Q: The target is a DUF2730 family protein from Shewanella, with this sequence: MDDVFSFINTNFKWLSALVYFAFVGVLAWLSTRFVTRAEHKELKQKVITLGHSMEYVKADMKHMPTKEEVHRLDKTLSGLAETINATQEGISRLERKTDLLLENELRND

The starting minibinder is: SEGHQRRPALIARIKGDIPGYMAAFSSLLDKAKDAPKALLATDSSKDREEIIETLKEINGGAQDLLADVLADPKEVDDAEEEAKEEAAAAN

The two are predicted to dock like this:
């Protein structure tokens, strides 16, 4: 049996394990950085989908039994939409500002 | 010296709050997503009123979350202005 083949086979297993750990470490690092952006996209899509559903309700309001119920529903849906949009914008602004400030602190160190 | 240590710790704390804000916001959106479908499916004024009250409760929860989200940027903005004033005074 050639000892060179045995040595290469053993080192290949160790090298494969090292490459695997390095790859997993890089993926974990990237996931930490991209998770927040993926979460923002998901939240934005939920806001858009909810907005479309609320517009369908507004369009079907002519089947409501009273004008007062239509007014109350419109006010409630509009208030919720404003709060949802403001919250999404607030979270996005907070994340951008803290990322910029953290970059400045790291650069000064 | 205290400003030096306080600012990075403040930024780290506020940055650590963001995943919690996103989770709370996602939960509120999930609770709200069924209300438009329920409103389209019901012909009952009593059931409609119940859904409107649920939406008002969800809006209240969203307003509470927004208040927390807006408090953190104010602390960051105040720290930014303090840093600018310190830089200007140093010149």
């Amino acid at each position: 049996m050639d000892d060179v083949f045995s040595f290469i086979n053993t080192n290949f297993k160790w090298l494969s394990a090292l490459v695997y750990f390095a790859f997993v470490g890089v993926l974990a690092w990237l996931s930490t950085r991209f998770v927040t952006r993926a979460e923002h996209k998901e939240l934005k899509q939920k806001v858009i989908t909810l907005g479309h559903s609320m517009e369908y309700v507004k369009a079907d309001m002519k089947h409501m039994p009273t004008k007062e119920e239509v007014h109350r529903l419109d006010k409630t849906l509009s208030g919720l939409a404003e709060t949802i949009n403001a919250t999404q914008e607030g979270i996005s602004r907070l994340e951008r500002k803290t990322d910029l400030l953290l970059e400045n602190e790291l650069r000064n160190d | 010296s205290e400003g030096h240590q306080r600012r990075p710790a403040l930024i780290a704390r506020i940055k650590g709050d963001i995943p919690g804000y996103m989770a709370a916001f996602s939960s509120l959106l999930d609770k709200a997503k069924d209300a438009p479908k329920a409103l389209l499916a019901t012909d009952s004024s009593k059931d409609r009123e119940e859904i409107i009250e649920t939406l008002k409760e969800i809006n209240g929860g969203a307003q509470d979350l927004l208040a927390d989200v807006l408090a953190d940027p104010k602390e960051v903005d105040d720290a930014e202005e303090e840093a600018k004033e310190e830089a200007a005074a140093a010149n």

A: Every structure and binding outcome here is predicted, and none is measured.

Q: Can the mutant with Y to G at binder position 21 out-bind the starting design?

A: No, it is predicted to fall short. Y21, in the binder's first helix, rests against the target's I91 and L94. With glycine, the complex cannot be modelled reliably. Glycine removes the ring covering those hydrophobic residues and tends to loosen helices, so either effect could be responsible.

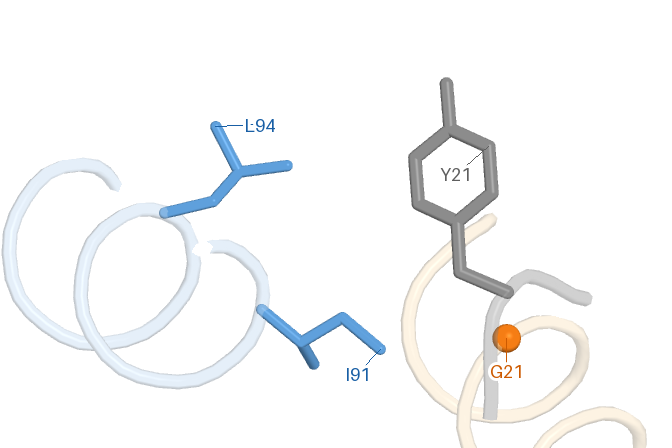
Y to G at position 21, overlaid on the earlier pose, with the old side chain gray, the new residue orange and target I91 and L94 blue. The close-ups each come from a single predicted structure, whose polar contacts are dashed; some don't hold up in repeat predictions, and the text doesn't count them.

Q: Should I worry that D to Q at position 30 might wreck binding?

A: No, it seems to leave predicted binding alone. D30, in the first helix, forms a salt bridge with target K46, whereas glutamine finds no lasting partner. Binder E80 also loses contact with target L101. The bridge appears dispensable, and the starting sequence remains the working design.

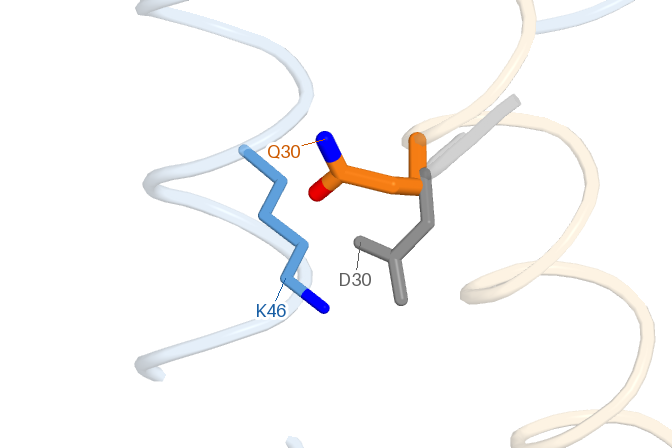
D to Q at position 30, beside target K46.

Q: Does L to I at position 55 give the target a stronger partner?

A: No, an equivalent one is predicted. L55, in the second helix, lies against target T76, and isoleucine touches both T76 and L80. These similarly sized hydrophobic side chains seem interchangeable here, and leucine stays.

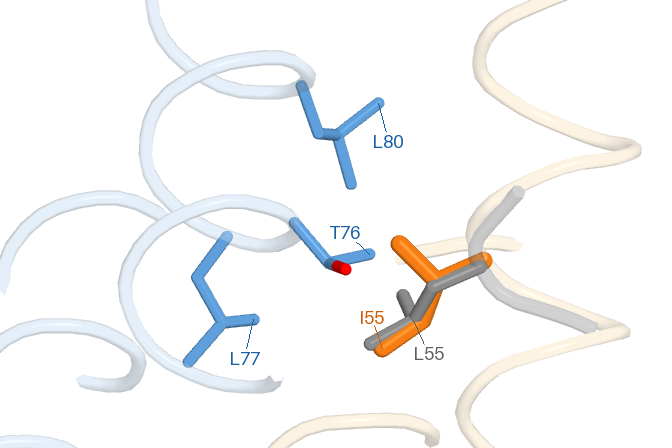
L to I at position 55, with target T76, L77 and L80.

Q: Will the target be bound less tightly after L to W at position 29?

A: Yes, less tightly, according to the prediction. L29, in the first helix, nestles among target K46, V47 and I84. The mutant has no trustworthy placement, but tryptophan may simply be too bulky for a space that suits leucine.

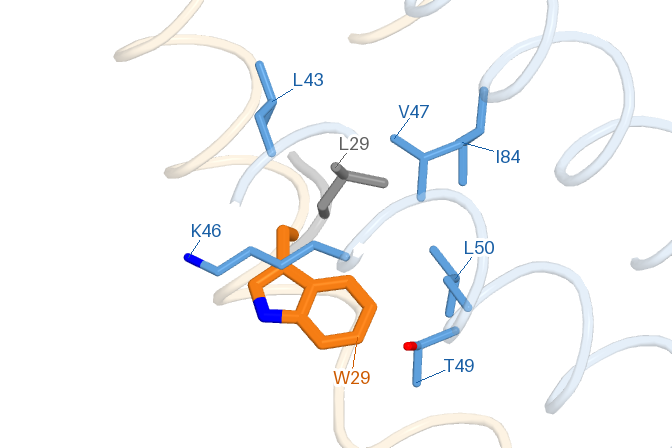
L to W at position 29, with target L43, K46, V47, T49, L50 and I84.

Q: Does A to L at position 62 bring about stronger binding?

A: Yes, stronger binding is predicted. A62, in the second helix, contacts target T83. Leucine grazes L80, T83, I84 and T87, while binder L66 loses its contact with T87. The larger side chain may fill this fairly nonpolar patch better, though such light contacts do not fully explain the gain. L62 joins the working design.

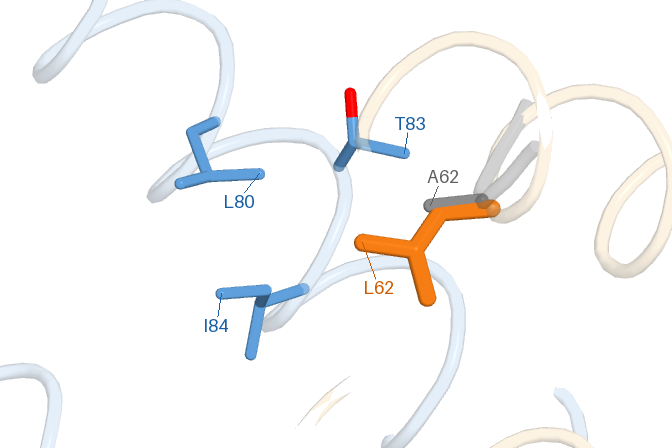
A to L at position 62, with target L80, T83 and I84.

Q: Does E to M at position 80 strengthen or weaken the complex?

A: It strengthens the modelled complex. Binder E80, in the second helix, pairs with target K97 and touches L101. Methionine gives up the salt bridge and lies against L101 and N104. Binder R7, K15 and A79 also gain contacts with target E105, T98 and L101, respectively. A flexible nonpolar side chain probably suits the surface around L101 better than a charged one. M80 is carried forward with L62.

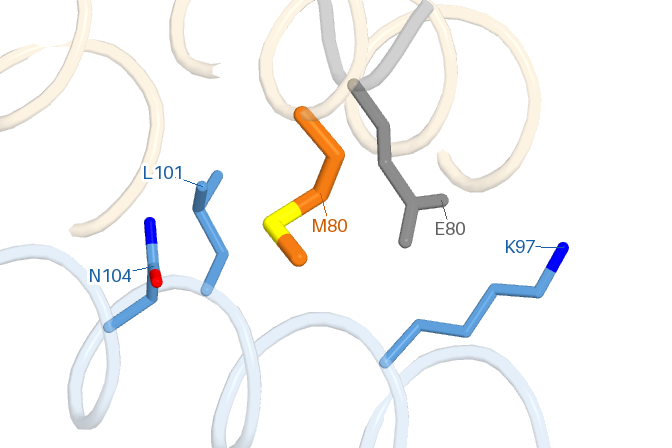
E to M at position 80, with target K97, L101 and N104.

Q: Can the mutant with N to D at position 59 out-bind the working design?

A: No, the prediction is a tie. N59, in the second helix, touches target L80 and hydrogen-bonds to T83. Aspartate has nearly the same shape and keeps both interactions, so its charge appears to matter little. Asparagine stays.

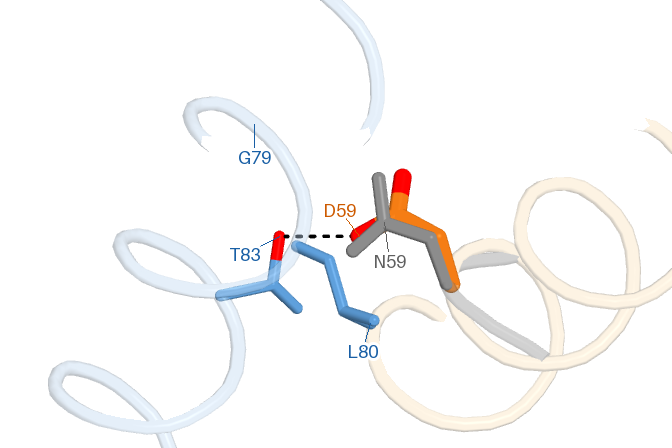
N to D at position 59, with target G79, L80 and T83.

Q: Should I be concerned about binding with I to P at position 11?

A: Yes, it is predicted to worsen greatly. In the working design, I11 of the first helix meets target L101, L102 and E105. The mutant gives no dependable bound structure. Proline lacks the backbone hydrogen used in helical hydrogen bonding, so it may distort the helix as well as sacrifice isoleucine's packing.

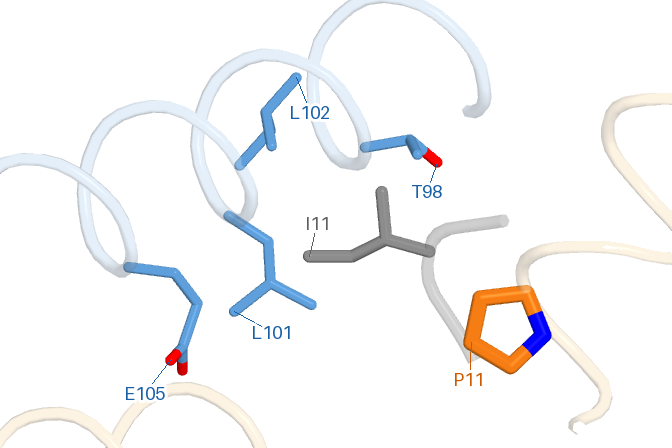
I to P at position 11, overlaid on the earlier pose, with target T98, L101, L102 and E105.

Q: Would L to S at position 39 give the target a stronger partner?

A: No, a much weaker one is expected. L39, in the first helix, sits against target V57 and L73. How the mutant would dock is uncertain, but small, polar serine is probably a poor match for those hydrophobic side chains.

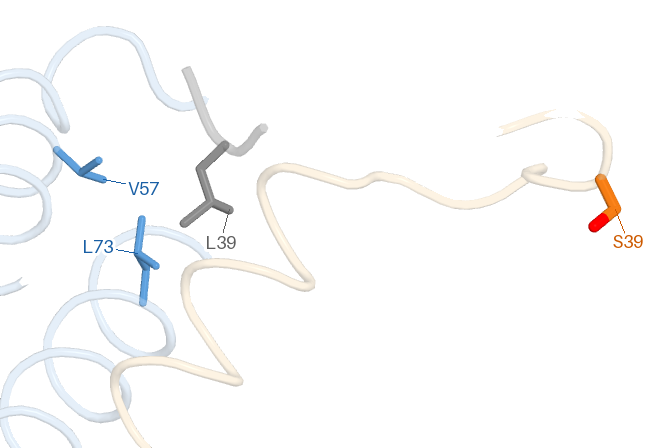
L to S at position 39, overlaid on the earlier pose, with target V57 and L73.

Q: Will the target be held less tightly after L to H at position 62?

A: Yes, far less tightly in the prediction. L62 rests on target T83 in the working design, and the histidine mutant cannot be placed with confidence. Since leucine also outranks alanine here, the site seems to reward nonpolar bulk while tolerating a rigid, polar ring poorly. Leucine is retained.

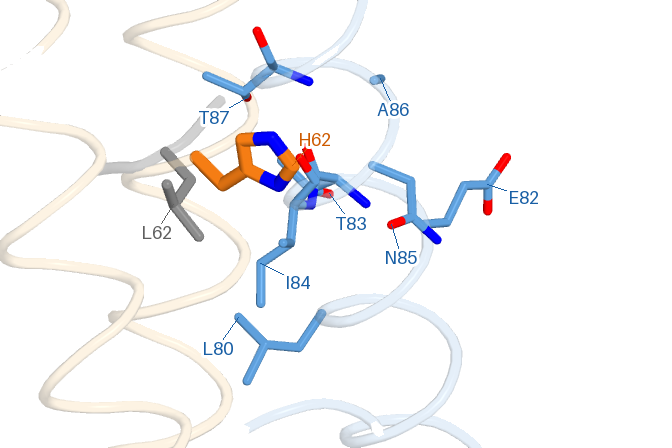
L to H at position 62, overlaid on the earlier pose, with target residues including L80, T83, I84 and T87.

Q: Does D to E at position 77 lead to stronger binding?

A: No, computed binding matches the working design. Either acid at this second-helix position forms a salt bridge with target K97, so the extra length seems to add nothing. Binder M80 loses contact with target N104 at no evident cost. D77 stays.

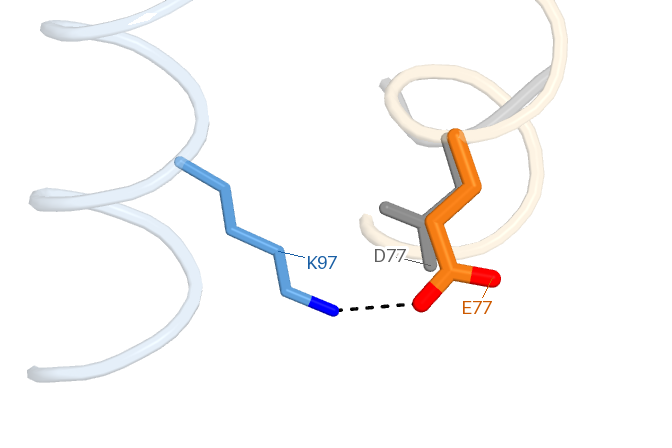
D to E at position 77, beside target K97.

Q: Does R to G at position 7 strengthen or weaken the complex?

A: It is predicted to weaken it. R7, in the first helix, lies along target E105 and forms a salt bridge with it. Glycine makes no consistent contact, and binder A79 and M80 lose touch with target L101 and N104, respectively. Lost packing and a more flexible helix may together unsettle this end of the interface.

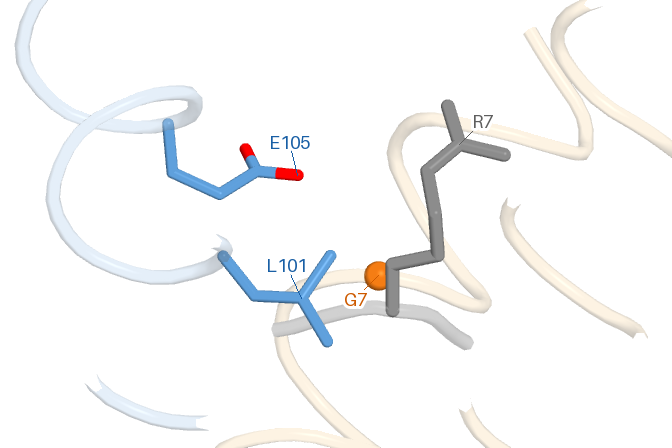
R to G at position 7, with target L101 and E105.

Q: Can the mutant with V to I at position 69 beat the working design?

A: No, they tie in predicted binding. Both side chains reach from the second helix to target G90 and I91, and binder M80 picks up a contact with target L100. There seems to be room for the extra carbon but no reward for it, and valine remains.

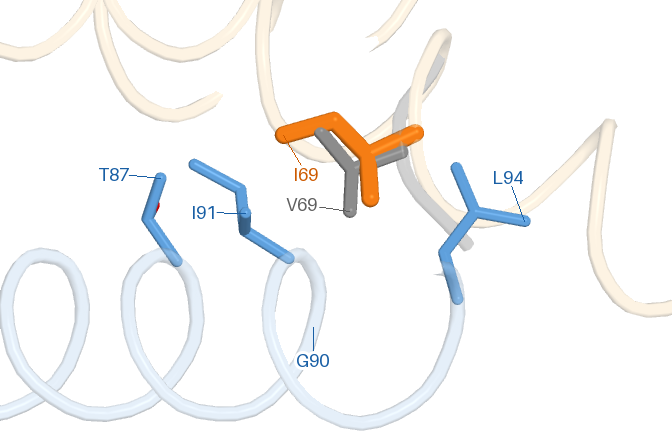
V to I at position 69, with target T87, G90, I91 and L94.

Q: Is there reason to worry about S to K at position 45?

A: No, modelled binding is about the same. S45, early in the second helix, hydrogen-bonds to target E69. Lysine only brushes that residue and forms no salt bridge, despite the opposite charge. The hydrogen bond looks nonessential, and the working design is unchanged.

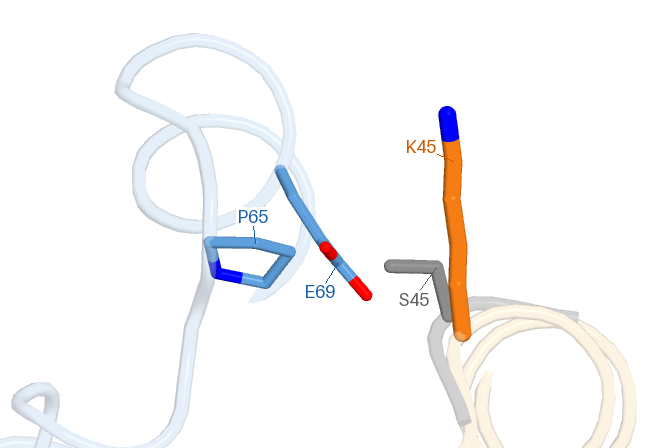
S to K at position 45, with target P65 and E69.

Q: Does P to E at position 73 make the binder a stronger partner?

A: Yes, a much stronger one is predicted. P73, within the second helix, touches target L94. Glutamate instead forms salt bridges with target R93 and K97 and lies against K97. Binder N59 and V69 also gain packing with target T83 and L94, respectively. Charge pairing and a helix freed of proline may both help, and this mutant cannot separate them. E73 enters the working design.

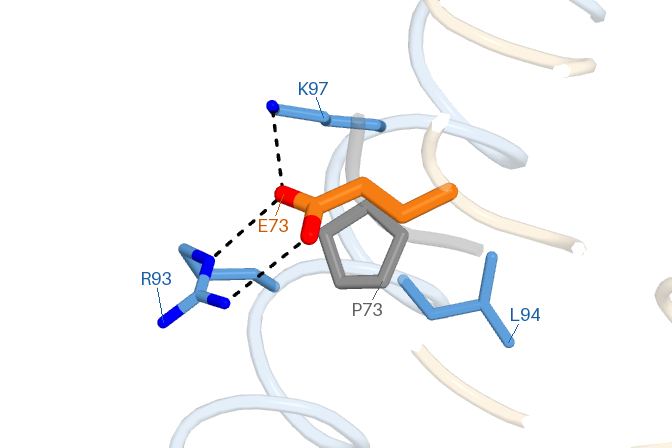
P to E at position 73, with target R93, L94 and K97.

Q: Will the target be bound less tightly after R to K at position 7?

A: No, about equally tightly, by prediction. Lysine still lies against target E105, though without arginine's salt bridge. Taken with the glycine mutant, this suggests that a long, helix-friendly side chain matters more than the bridge itself. R7 stays.

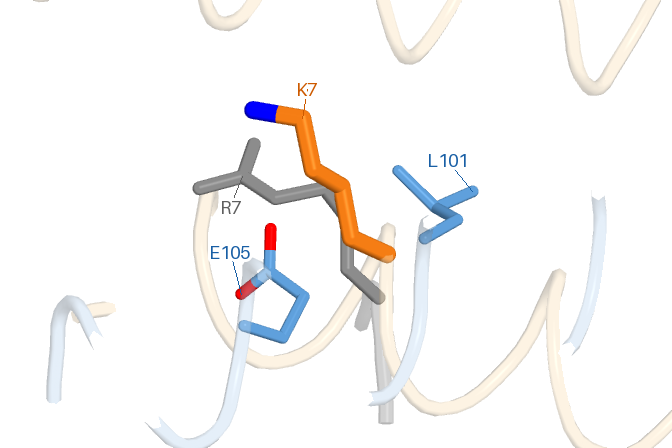
R to K at position 7, with target L101 and E105.

Q: Does P to M at position 8 bring about stronger binding?

A: No, predicted binding is level with the working design. P8, in the first helix, only skims target E105, while methionine settles against L102 and E105. Binder H4 gains packing and a hydrogen bond with E105, and binder N59 loses its packing against target T83. Replacing a proline and adding contacts evidently need not help, and the mutation is not kept.

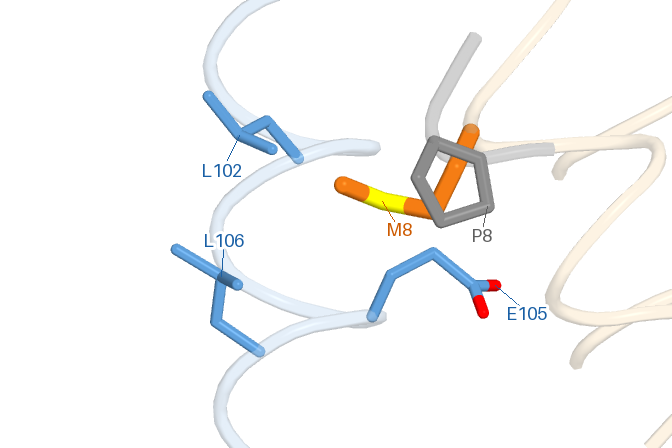
P to M at position 8, with target L102, E105 and L106.

Q: Which design ranks highest overall?

A: The one combining A to L at position 62, E to M at position 80 and P to E at position 73. It is predicted to bind far better than the start, and its interface is modelled with confidence. Its sequence is: SEGHQRRPALIARIKGDIPGYMAAFSSLLDKAKDAPKALLATDSSKDREEIIETLKEINGGLQDLLADVLADEKEVDDAMEEAKEEAAAAN

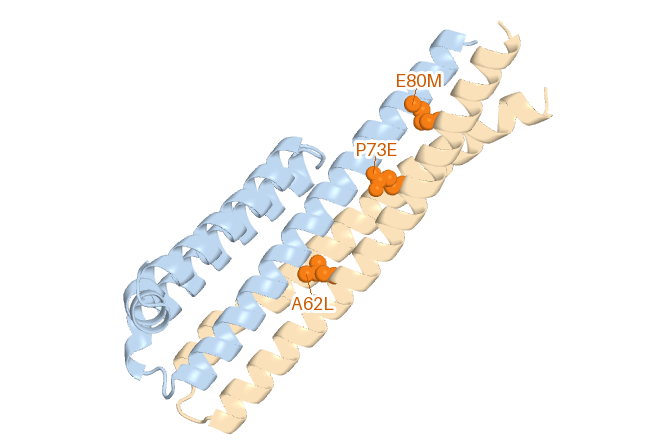
The whole final complex, with the target pale blue, the binder pale orange and the side chains that differ from the start as orange spheres.

Q: What does this target want from a binder?

A: The predictions favor two helices laying nonpolar side chains along the target's helical surface. On the first, that means I11 against target L101 and L102, Y21 against I91 and L94, L29 against I84, and L39 against L73. On the second, they favor leucine at 62, beside target T83 and I84, and methionine at 80, beside L101.

Near the target's charged residues, they favor glutamate at binder position 73, facing R93 and K97, and a long side chain such as arginine or lysine at 7, facing E105. Binder positions 8, 30, 45, 55, 59, 69 and 77 tolerate the mutations tried, without a predicted gain.

The changes to avoid are those expected to strip packing, crowd it or disturb a helix: glycine at 7 or 21, tryptophan at 29 and, above all, proline at 11, serine at 39 or histidine at 62.